# Mutating an antibody Fv against a Bacillota ferredoxin

The target is ferredoxin from Bacillota.

Target sequence: MKMSIGEKKILFVFGCPNREATVDRLYQVADLIPDPAGRKAVEVLADKLDSEGVEKWYRCFFYNMKLEMEAYYRHKAILNRIVGGSMEVDNDEIDED

Starting Fv: VH: QVQLVQSGAEVKKPGASVKVSCKASGYTFTNSLMHWVRQAPGQGLEWMGRIVVSIGKTKYAPRLQDRVTMTRDTSTSTVYMELSSLRSEDTAVYYCARLNLFSNMNYWGQGTTVTVSS VL: DVVMTQSPLSLPVTLGQPASISCKSSQSLEDTYGNTFLHWFQQRPGQSPRRLIYKASDRDSGVPDRFSGSGSGTDFTLKISRVEAEDVGVYYCMQDQVYPLTFGQGTRLEIK

Folding the sequences together gives this model.
Amino acid sequence: MKMSIGEKKILFVFGCPNREATVDRLYQVADLIPDPAGRKAVEVLADKLDSEGVEKWYRCFFYNMKLEMEAYYRHKAILNRIVGGSMEVDNDEIDED
Amino acid sequence: QVQLVQSGAEVKKPGASVKVSCKASGYTFTNSLMHWVRQAPGQGLEWMGRIVVSIGKTKYAPRLQDRVTMTRDTSTSTVYMELSSLRSEDTAVYYCARLNLFSNMNYWGQGTTVTVSS
Amino acid sequence: DVVMTQSPLSLPVTLGQPASISCKSSQSLEDTYGNTFLHWFQQRPGQSPRRLIYKASDRDSGVPDRFSGSGSGTDFTLKISRVEAEDVGVYYCMQDQVYPLTFGQGTRLEIK
Repeated sequence: MKMSIGEKKILFVFGCPNREATVDRLYQVADLIPDPAGRKAVEVLADKLDSEGVEKWYRCFFYNMKLEMEAYYRHKAILNRIVGGSMEVDNDEIDED
Repeated sequence: QVQLVQSGAEVKKPGASVKVSCKASGYTFTNSLMHWVRQAPGQGLEWMGRIVVSIGKTKYAPRLQDRVTMTRDTSTSTVYMELSSLRSEDTAVYYCARLNLFSNMNYWGQGTTVTVSS
Repeated sequence: DVVMTQSPLSLPVTLGQPASISCKSSQSLEDTYGNTFLHWFQQRPGQSPRRLIYKASDRDSGVPDRFSGSGSGTDFTLKISRVEAEDVGVYYCMQDQVYPLTFGQGTRLEIK
């Protein structure tokens, strides 16, 4: 199963090593999103994680994804410091838009 | 104002089924995750399961998984809980509830008394 | 299943005095980000339950500030700083860290 950077960002913020708990959290988060496209994206992610066979690899994936995202945000912070962070503009290209 | 209005009390015999409805109003129905909780006379609360209203996906308590079915009808803003093969220990008040961990959403139906007696 | 154990099960209190209810879980209810999956519900006589506190310490809307929740890990407490007549009822803790969701046995608060 492939996951986008945007999906990994969502999991980094709301997920945990327990698959069933993560799925439930994602549906609760989707419940609060007013934008239909944003809500659907989170529901699709929850559905992907709730599919058959995911339990077998999810825990290892979550820990690896957490490390990846920690490195991702560390590199983003370094780039922001080089560019002079106080004038930073959001860069959606890093966010997979 | 958010309201959850449940169907009326039911008296059933062992082996029958019961279907309790929960009609929602005052919010966008498809933006809800609905729980069902029951309470036997003089007893505490027991979680039965939940349904993700937008997509109809369910999760049930393992003790009840073989007998409980939760559905929804988005055109009438209603969720349903059906419990089959009823036993006397299923006598309880059945509640629907809209709960969300990430917000202050905390709405309960008035409860539906189901009595199972021979 | 996660077992939620409340104490006391019966709590008679004089009006205007504080009350404290303990809830212990059979496993940690915290995640790696500091979220706590412990909630407190109130059921007044003849009424549906309602949530008072979520995530151990966050008050729901319309809940008086005399109610407070605290605790972490496996040990949690609901406190009422000054009990009022409308606080009579049964109080439940509940966890949603792991399926199935489970409630404590309940604590019946009464005015003595």

All structures and binding outcomes here are predictions about the interface, untested by experiment.

## H:S32->T + L:Y33->N

What does H:S32->T + L:Y33->N do in CDR-H1 and CDR-L1? (H: and L: mark the sequentially numbered heavy and light chains; target residues have no prefix.)

The modelled interaction gets much stronger, and this variant becomes the current lead. H:T32 keeps the backbone hydrogen bond to D31. Where L:Y33 bonded to the F12 backbone, the smaller L:N33 rests against P17 and F62 and bonds to K66. Its neighbours gain hydrogen bonds to Y63 and R25, while salt bridges to E20 and R25 disappear. CDR-L1 may fit better, though either mutation could contribute.

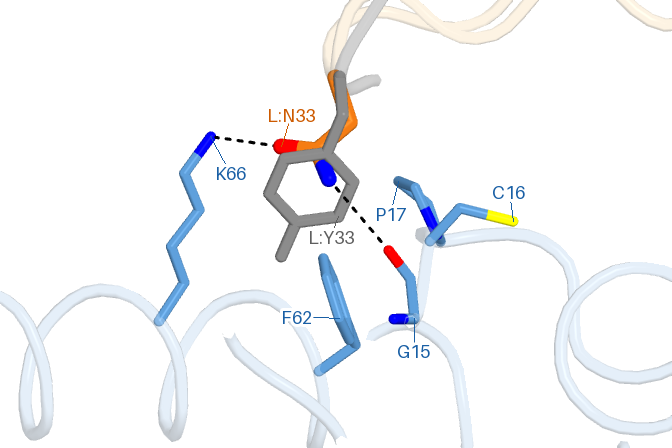
L:Y33->N near P17, F62 and K66, with the old binder laid onto the new pose (old side chain gray, new orange, target residues blue). These views use one predicted model apiece and draw its polar contacts as dashes; the discussion ignores those that don't recur across predictions.

## L:Q97->F + L:V98->Q

How does CDR-L3 take L:Q97->F + L:V98->Q?

The pair is expected to hurt and is dropped. Both positions only graze the region around N18, before and after. Elsewhere, H:K59 switches its salt bridge from D50 to E20 and H:L101 loses its packing against Q28, but the contacts offer no clear explanation.

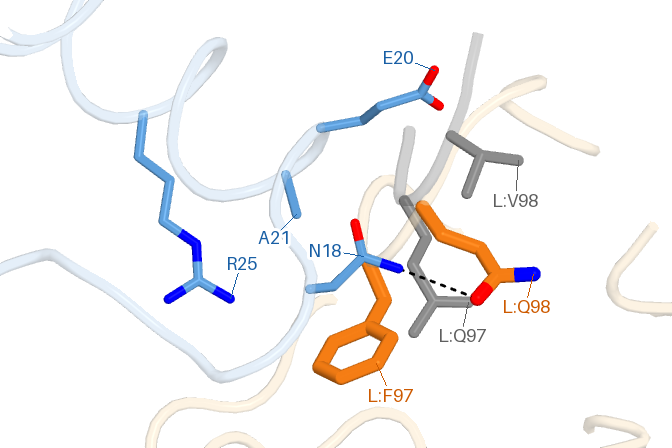
L:Q97->F + L:V98->Q beside N18, E20, A21 and R25.

## H:T32->S + H:L101->Y + H:F102->R + H:S103->D

What if H:T32->S in CDR-H1 accompanies H:L101->Y + H:F102->R + H:S103->D in CDR-H3?

This is expected to hurt badly, and the current lead stays. No reliable pose emerges, so only the old contacts offer clues: H:F102 nestles among F14, R25, Q28 and V29, with H:L101 against Q28 and H:S103 against L32. Charged side chains plausibly suit this partly hydrophobic patch poorly, especially an arginine beside R25.

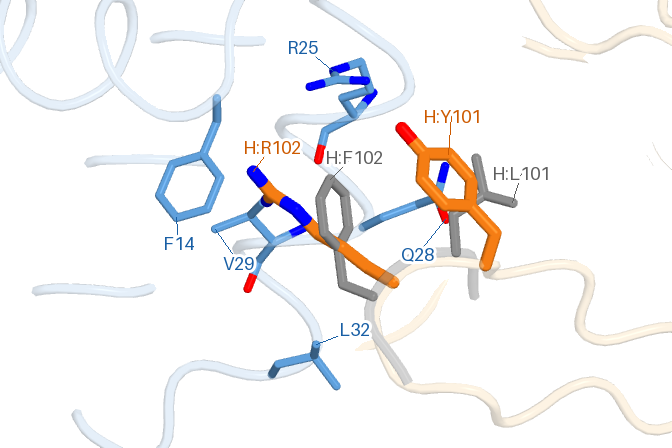
H:F102->R + H:L101->Y laid onto the earlier design's pose, with F14, R25, Q28, V29 and L32.

## H:T32->S + L:N33->D

Does H:T32->S + L:N33->D, in the first CDR of each chain, help or hurt?

The modelled interaction gets weaker, so neither is kept. The backbone bond from H:32 to D31 survives. L:D33 forms a salt bridge with K66 but lacks the asparagine's fit against P17 and F62, suggesting that a charge pair need not repay lost packing.

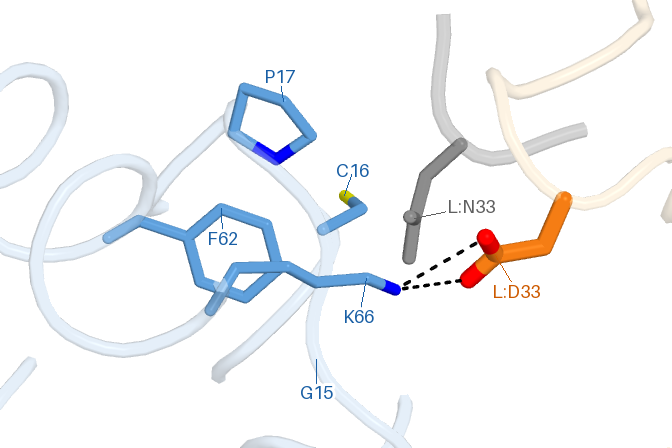
L:N33->D near P17, F62 and K66.

## H:L33->T + L:V98->I

What comes of H:L33->T + L:V98->I, in CDR-H1 and CDR-L3?

These mutations are expected to hurt and are set aside. H:L33 lies against Y27 and Q28, whereas threonine hydrogen-bonds to D31, and the salt bridge from H:R98 to D31 is lost. L:I98 finds no lasting contact. The new bonds may be worth less than the packing and salt bridge they replace.

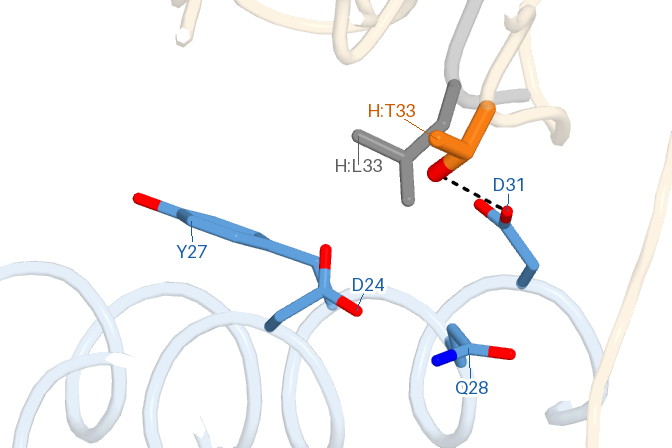
H:L33->T with D24, Y27, Q28 and D31.

## H:N100->H + H:L101->T + L:D58->N + L:Y99->P

How does H:N100->H + H:L101->T + L:D58->N + L:Y99->P fare across CDR-H3, CDR-L2 and CDR-L3?

The modelled interaction gets stronger, and all four enter the current lead. H:H100 still covers Q28 and L32 and now reaches D31, its ring offering both packing surface and a hydrogen bond. H:T101 retains the backbone bond to Q28. L:P99 gives up tyrosine's bonds to E20 and D24 but sits against E20 and A21, while L:58 stays off the target. The histidine is a plausible contributor, but no variant isolates it.

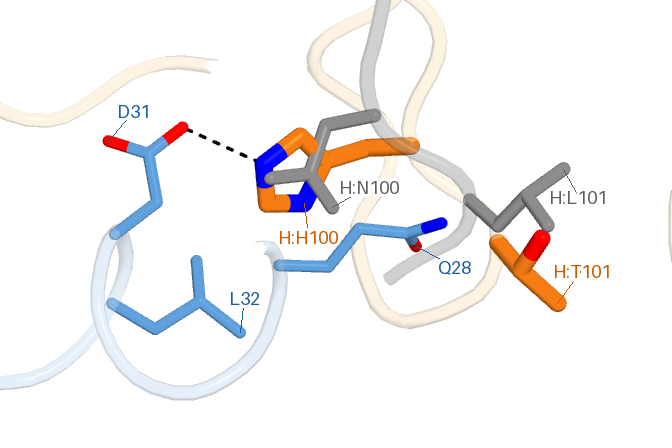
H:N100->H + H:L101->T beside Q28, D31 and L32.

## H:K57->N + H:F102->Y + L:Q97->F

What happens with H:K57->N + H:F102->Y + L:Q97->F, in CDR-H2, CDR-H3 and CDR-L3?

Together they are expected to help, giving a new current lead. H:N57 replaces salt bridges to D47 and D50 with a hydrogen bond to D50. H:Y102 keeps an aromatic ring against F14, R25 and Q28 and recovers a V29 contact lost in the previous step. L:F97 bonds to R25 through its backbone. Since L:Q97->F also appears in a losing variant, its value may depend on context, or the other mutations may supply the gain.

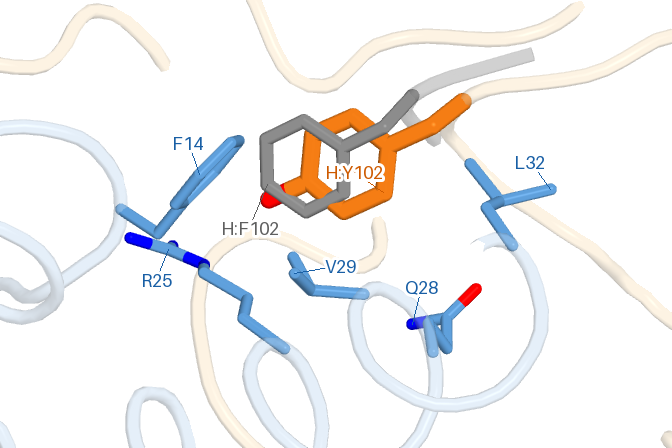
H:F102->Y among F14, R25, Q28, V29 and L32.

## H:T30->R + H:L33->R + H:I55->H + L:V98->Q

Where does H:T30->R + H:L33->R + H:I55->H + L:V98->Q, spanning CDR-H1, CDR-H2 and CDR-L3, take the design?

The modelled interaction gets far weaker, and the variant is discarded. The Fv adopts another pose, with H:R30 pairing with D24 and H:R33 with E43 and D47. H:55 moves from Y27 to Q28, and L:98 from N18 to P36. Replacing hydrophobic residues around Y27 may undermine the earlier arrangement, despite the new salt bridges.

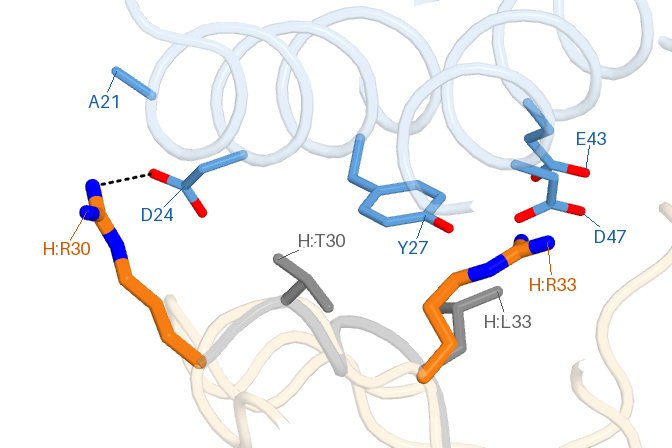
H:L33->R + H:T30->R near D24, Y27, E43 and D47, with the old binder laid onto the new pose.

## H:T32->G + H:V52->A + L:T32->D + L:P99->Y

What would you expect from H:T32->G + H:V52->A + L:T32->D + L:P99->Y, in CDR-H1, CDR-H2, CDR-L1 and CDR-L3?

The set is expected to hurt greatly and is not adopted. H:T32 bonds to the Y27 backbone and presses against Y27 and D31, which glycine merely brushes. H:A52 still meets Y27, but L:D32 loses threonine's bond to K66. L:Y99 restores a bond to D24, apparently too little to offset the losses around Y27 and K66.

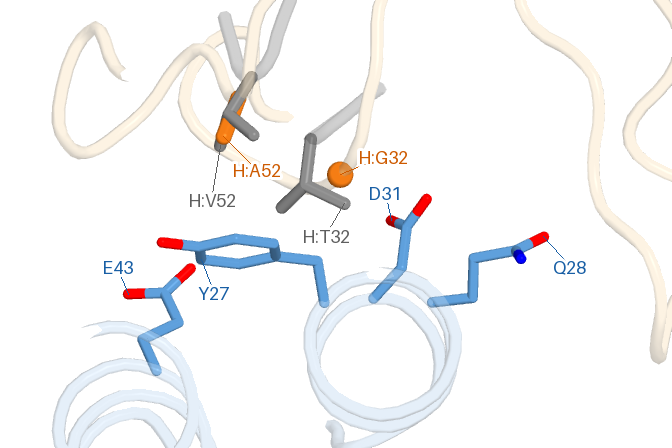
H:T32->G + H:V52->A with Y27, Q28, D31 and E43.

## H:N57->S + L:F37->N

How does the Fv respond to H:N57->S + L:F37->N, in CDR-H2 and CDR-L1?

Its modelled interaction gets much weaker, leaving the current lead in place. The bond from H:N57 to D50 and the contact between the L:F37 ring and R25 both vanish. In a different pose, H:S57 skims D31 and L:N37 meets K40. Either old contact might help hold the Fv in position.

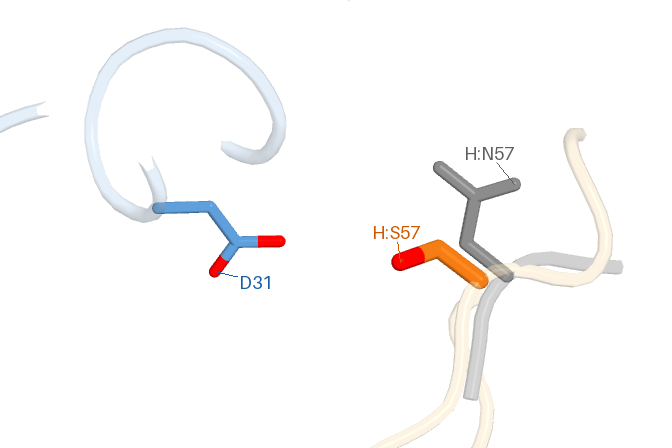
H:N57->S near D31, with the old binder laid onto the new pose.

## H:N57->D + H:R98->P + L:V98->L + L:P99->L

What about H:N57->D + H:R98->P + L:V98->L + L:P99->L, in CDR-H2, CDR-H3 and CDR-L3?

They are expected to hurt severely, and none is retained. The Fv cannot be placed with confidence, so the fate of its light-chain contacts with N18, E20 and A21 is unknown. H:D57 could repel its former partner D50, while H:P98 cannot keep arginine's salt bridge to D31 and may distort the loop.

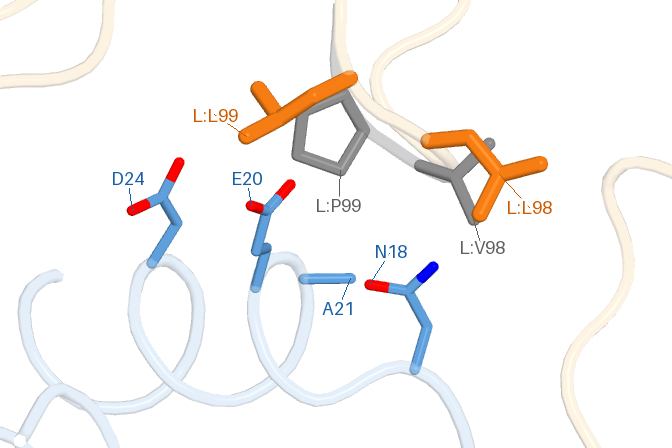
L:P99->L + L:V98->L laid onto the earlier design's pose, with N18, E20, A21 and D24.

## H:R50->I + H:I55->L + H:S103->W

Which way does H:R50->I + H:I55->L + H:S103->W, in CDR-H2 and CDR-H3, move the prediction?

The modelled interaction gets far weaker, and the current lead stands. There is no trustworthy pose to inspect. Possible causes are the removal of the salt bridge from H:R50 to D24, and crowding by tryptophan where serine only brushed L32. The mutation at H:55, beside Y27, is chemically mild.

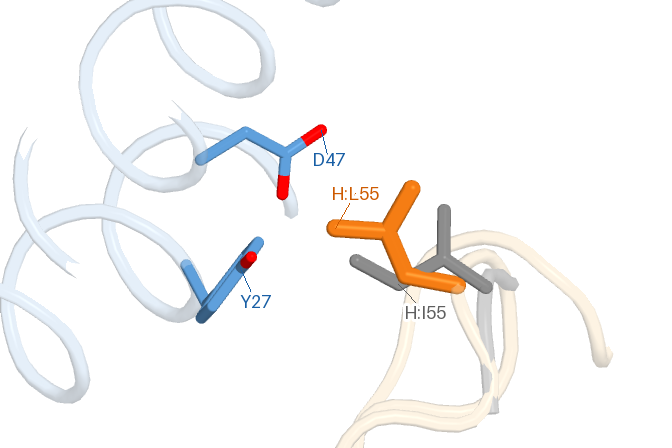
H:I55->L laid onto the earlier design's pose, with Y27 and D47.

## H:N31->R + L:F37->A

What follows from H:N31->R + L:F37->A, in CDR-H1 and CDR-L1?

This pair is expected to hurt a great deal and is rejected. H:N31 hardly engages the target; arginine reaches E43 for a salt bridge but also lies against the positive R39. Alanine at L:37 loses the ring's contact with R25, and the bond from L:F97 to R25 goes too. Repulsion and lost packing may both matter.

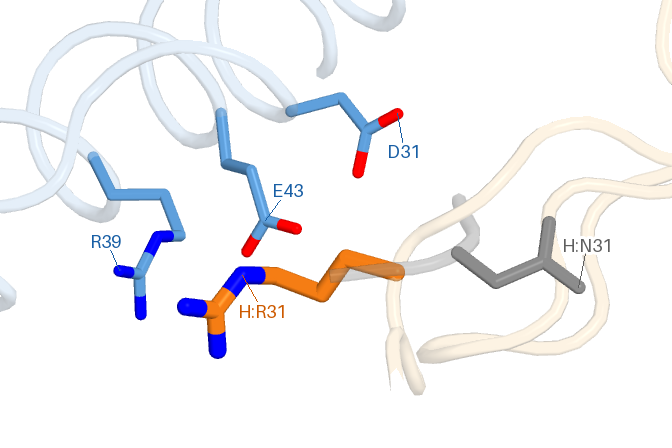
H:N31->R near D31, R39 and E43.

## H:I55->L + H:T101->A

What is the effect of H:I55->L + H:T101->A, in CDR-H2 and CDR-H3?

The modelled interaction stays about the same, and the current lead is kept. H:L55 maintains contact with Y27 and adds D47. H:A101 loses threonine's side-chain bond to Q28 but preserves the backbone bond, which may be the more important one. This tolerance suggests that H:I55->L is not the main problem in the earlier variant containing it.

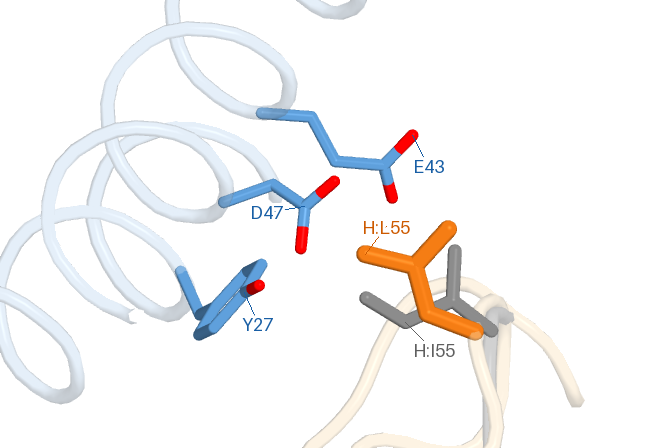
H:I55->L beside Y27, E43 and D47.

## H:N31->K + H:R50->H

How does H:N31->K + H:R50->H turn out in CDR-H1 and CDR-H2?

It is expected to hurt and is not carried forward. H:K31 gains a bond to the D31 backbone but brings positive charge near R39. The shorter, mostly neutral H:H50 loses arginine's salt bridge to D24. Both echo earlier setbacks at these positions, though neither is tested alone.

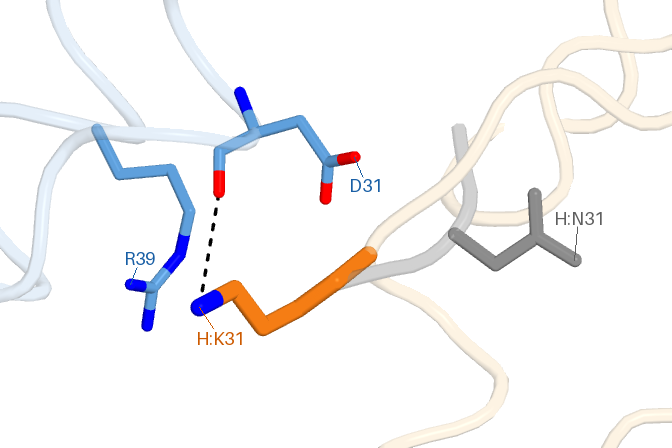
H:N31->K with D31 and R39.

## What this ferredoxin wants from a binder

The best design carries H:S32->T + H:K57->N + H:N100->H + H:L101->T + H:F102->Y + L:Y33->N + L:D58->N + L:Q97->F + L:Y99->P. Its modelled interaction is much stronger than the starting Fv's, with moderate confidence in the interface.

Final Fv: VH: QVQLVQSGAEVKKPGASVKVSCKASGYTFTNTLMHWVRQAPGQGLEWMGRIVVSIGNTKYAPRLQDRVTMTRDTSTSTVYMELSSLRSEDTAVYYCARLHTYSNMNYWGQGTTVTVSS VL: DVVMTQSPLSLPVTLGQPASISCKSSQSLEDTNGNTFLHWFQQRPGQSPRRLIYKASNRDSGVPDRFSGSGSGTDFTLKISRVEAEDVGVYYCMQDFVPPLTFGQGTRLEIK

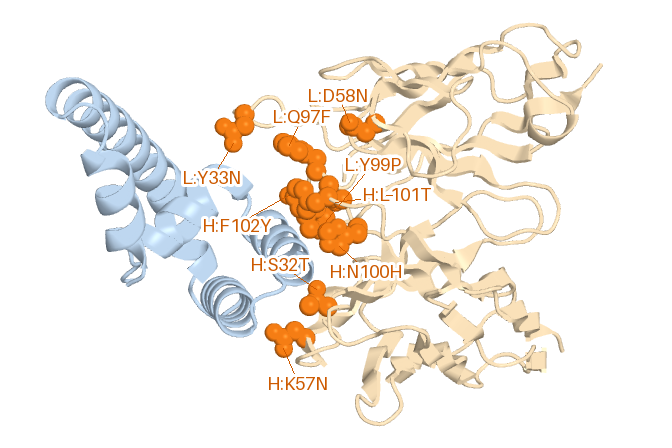
The final complex, with the target pale blue, the binder pale orange and side chains that differ from the start as orange spheres.

The predictions favor close packing along the helix bearing D24 to L32. That means an aromatic ring at H:102 against F14, R25, Q28 and V29, another at L:37 against R25, and histidine at H:100 across Q28, D31 and L32. Around Y27, they favor threonine at H:32 and aliphatic side chains at H:33, H:52 and H:55. H:101 appears more tolerant, as it bonds to Q28 through its backbone.

The favored polar partners are arginines at H:50 and H:98 for D24 and D31, asparagine at H:57 for D50, and threonine at L:32 for K66. The better models also carry asparagine at L:33 and proline at L:99, the latter against E20 and A21.

The predictions argue against charged residues at H:102 and H:103, positive charge near R39, removing either arginine, and stripping side chains from around Y27 or R25. New salt bridges repeatedly appear in variants predicted to be weaker, so they are a poor guide on their own. Because every variant combines mutations, each single-position preference remains an inference.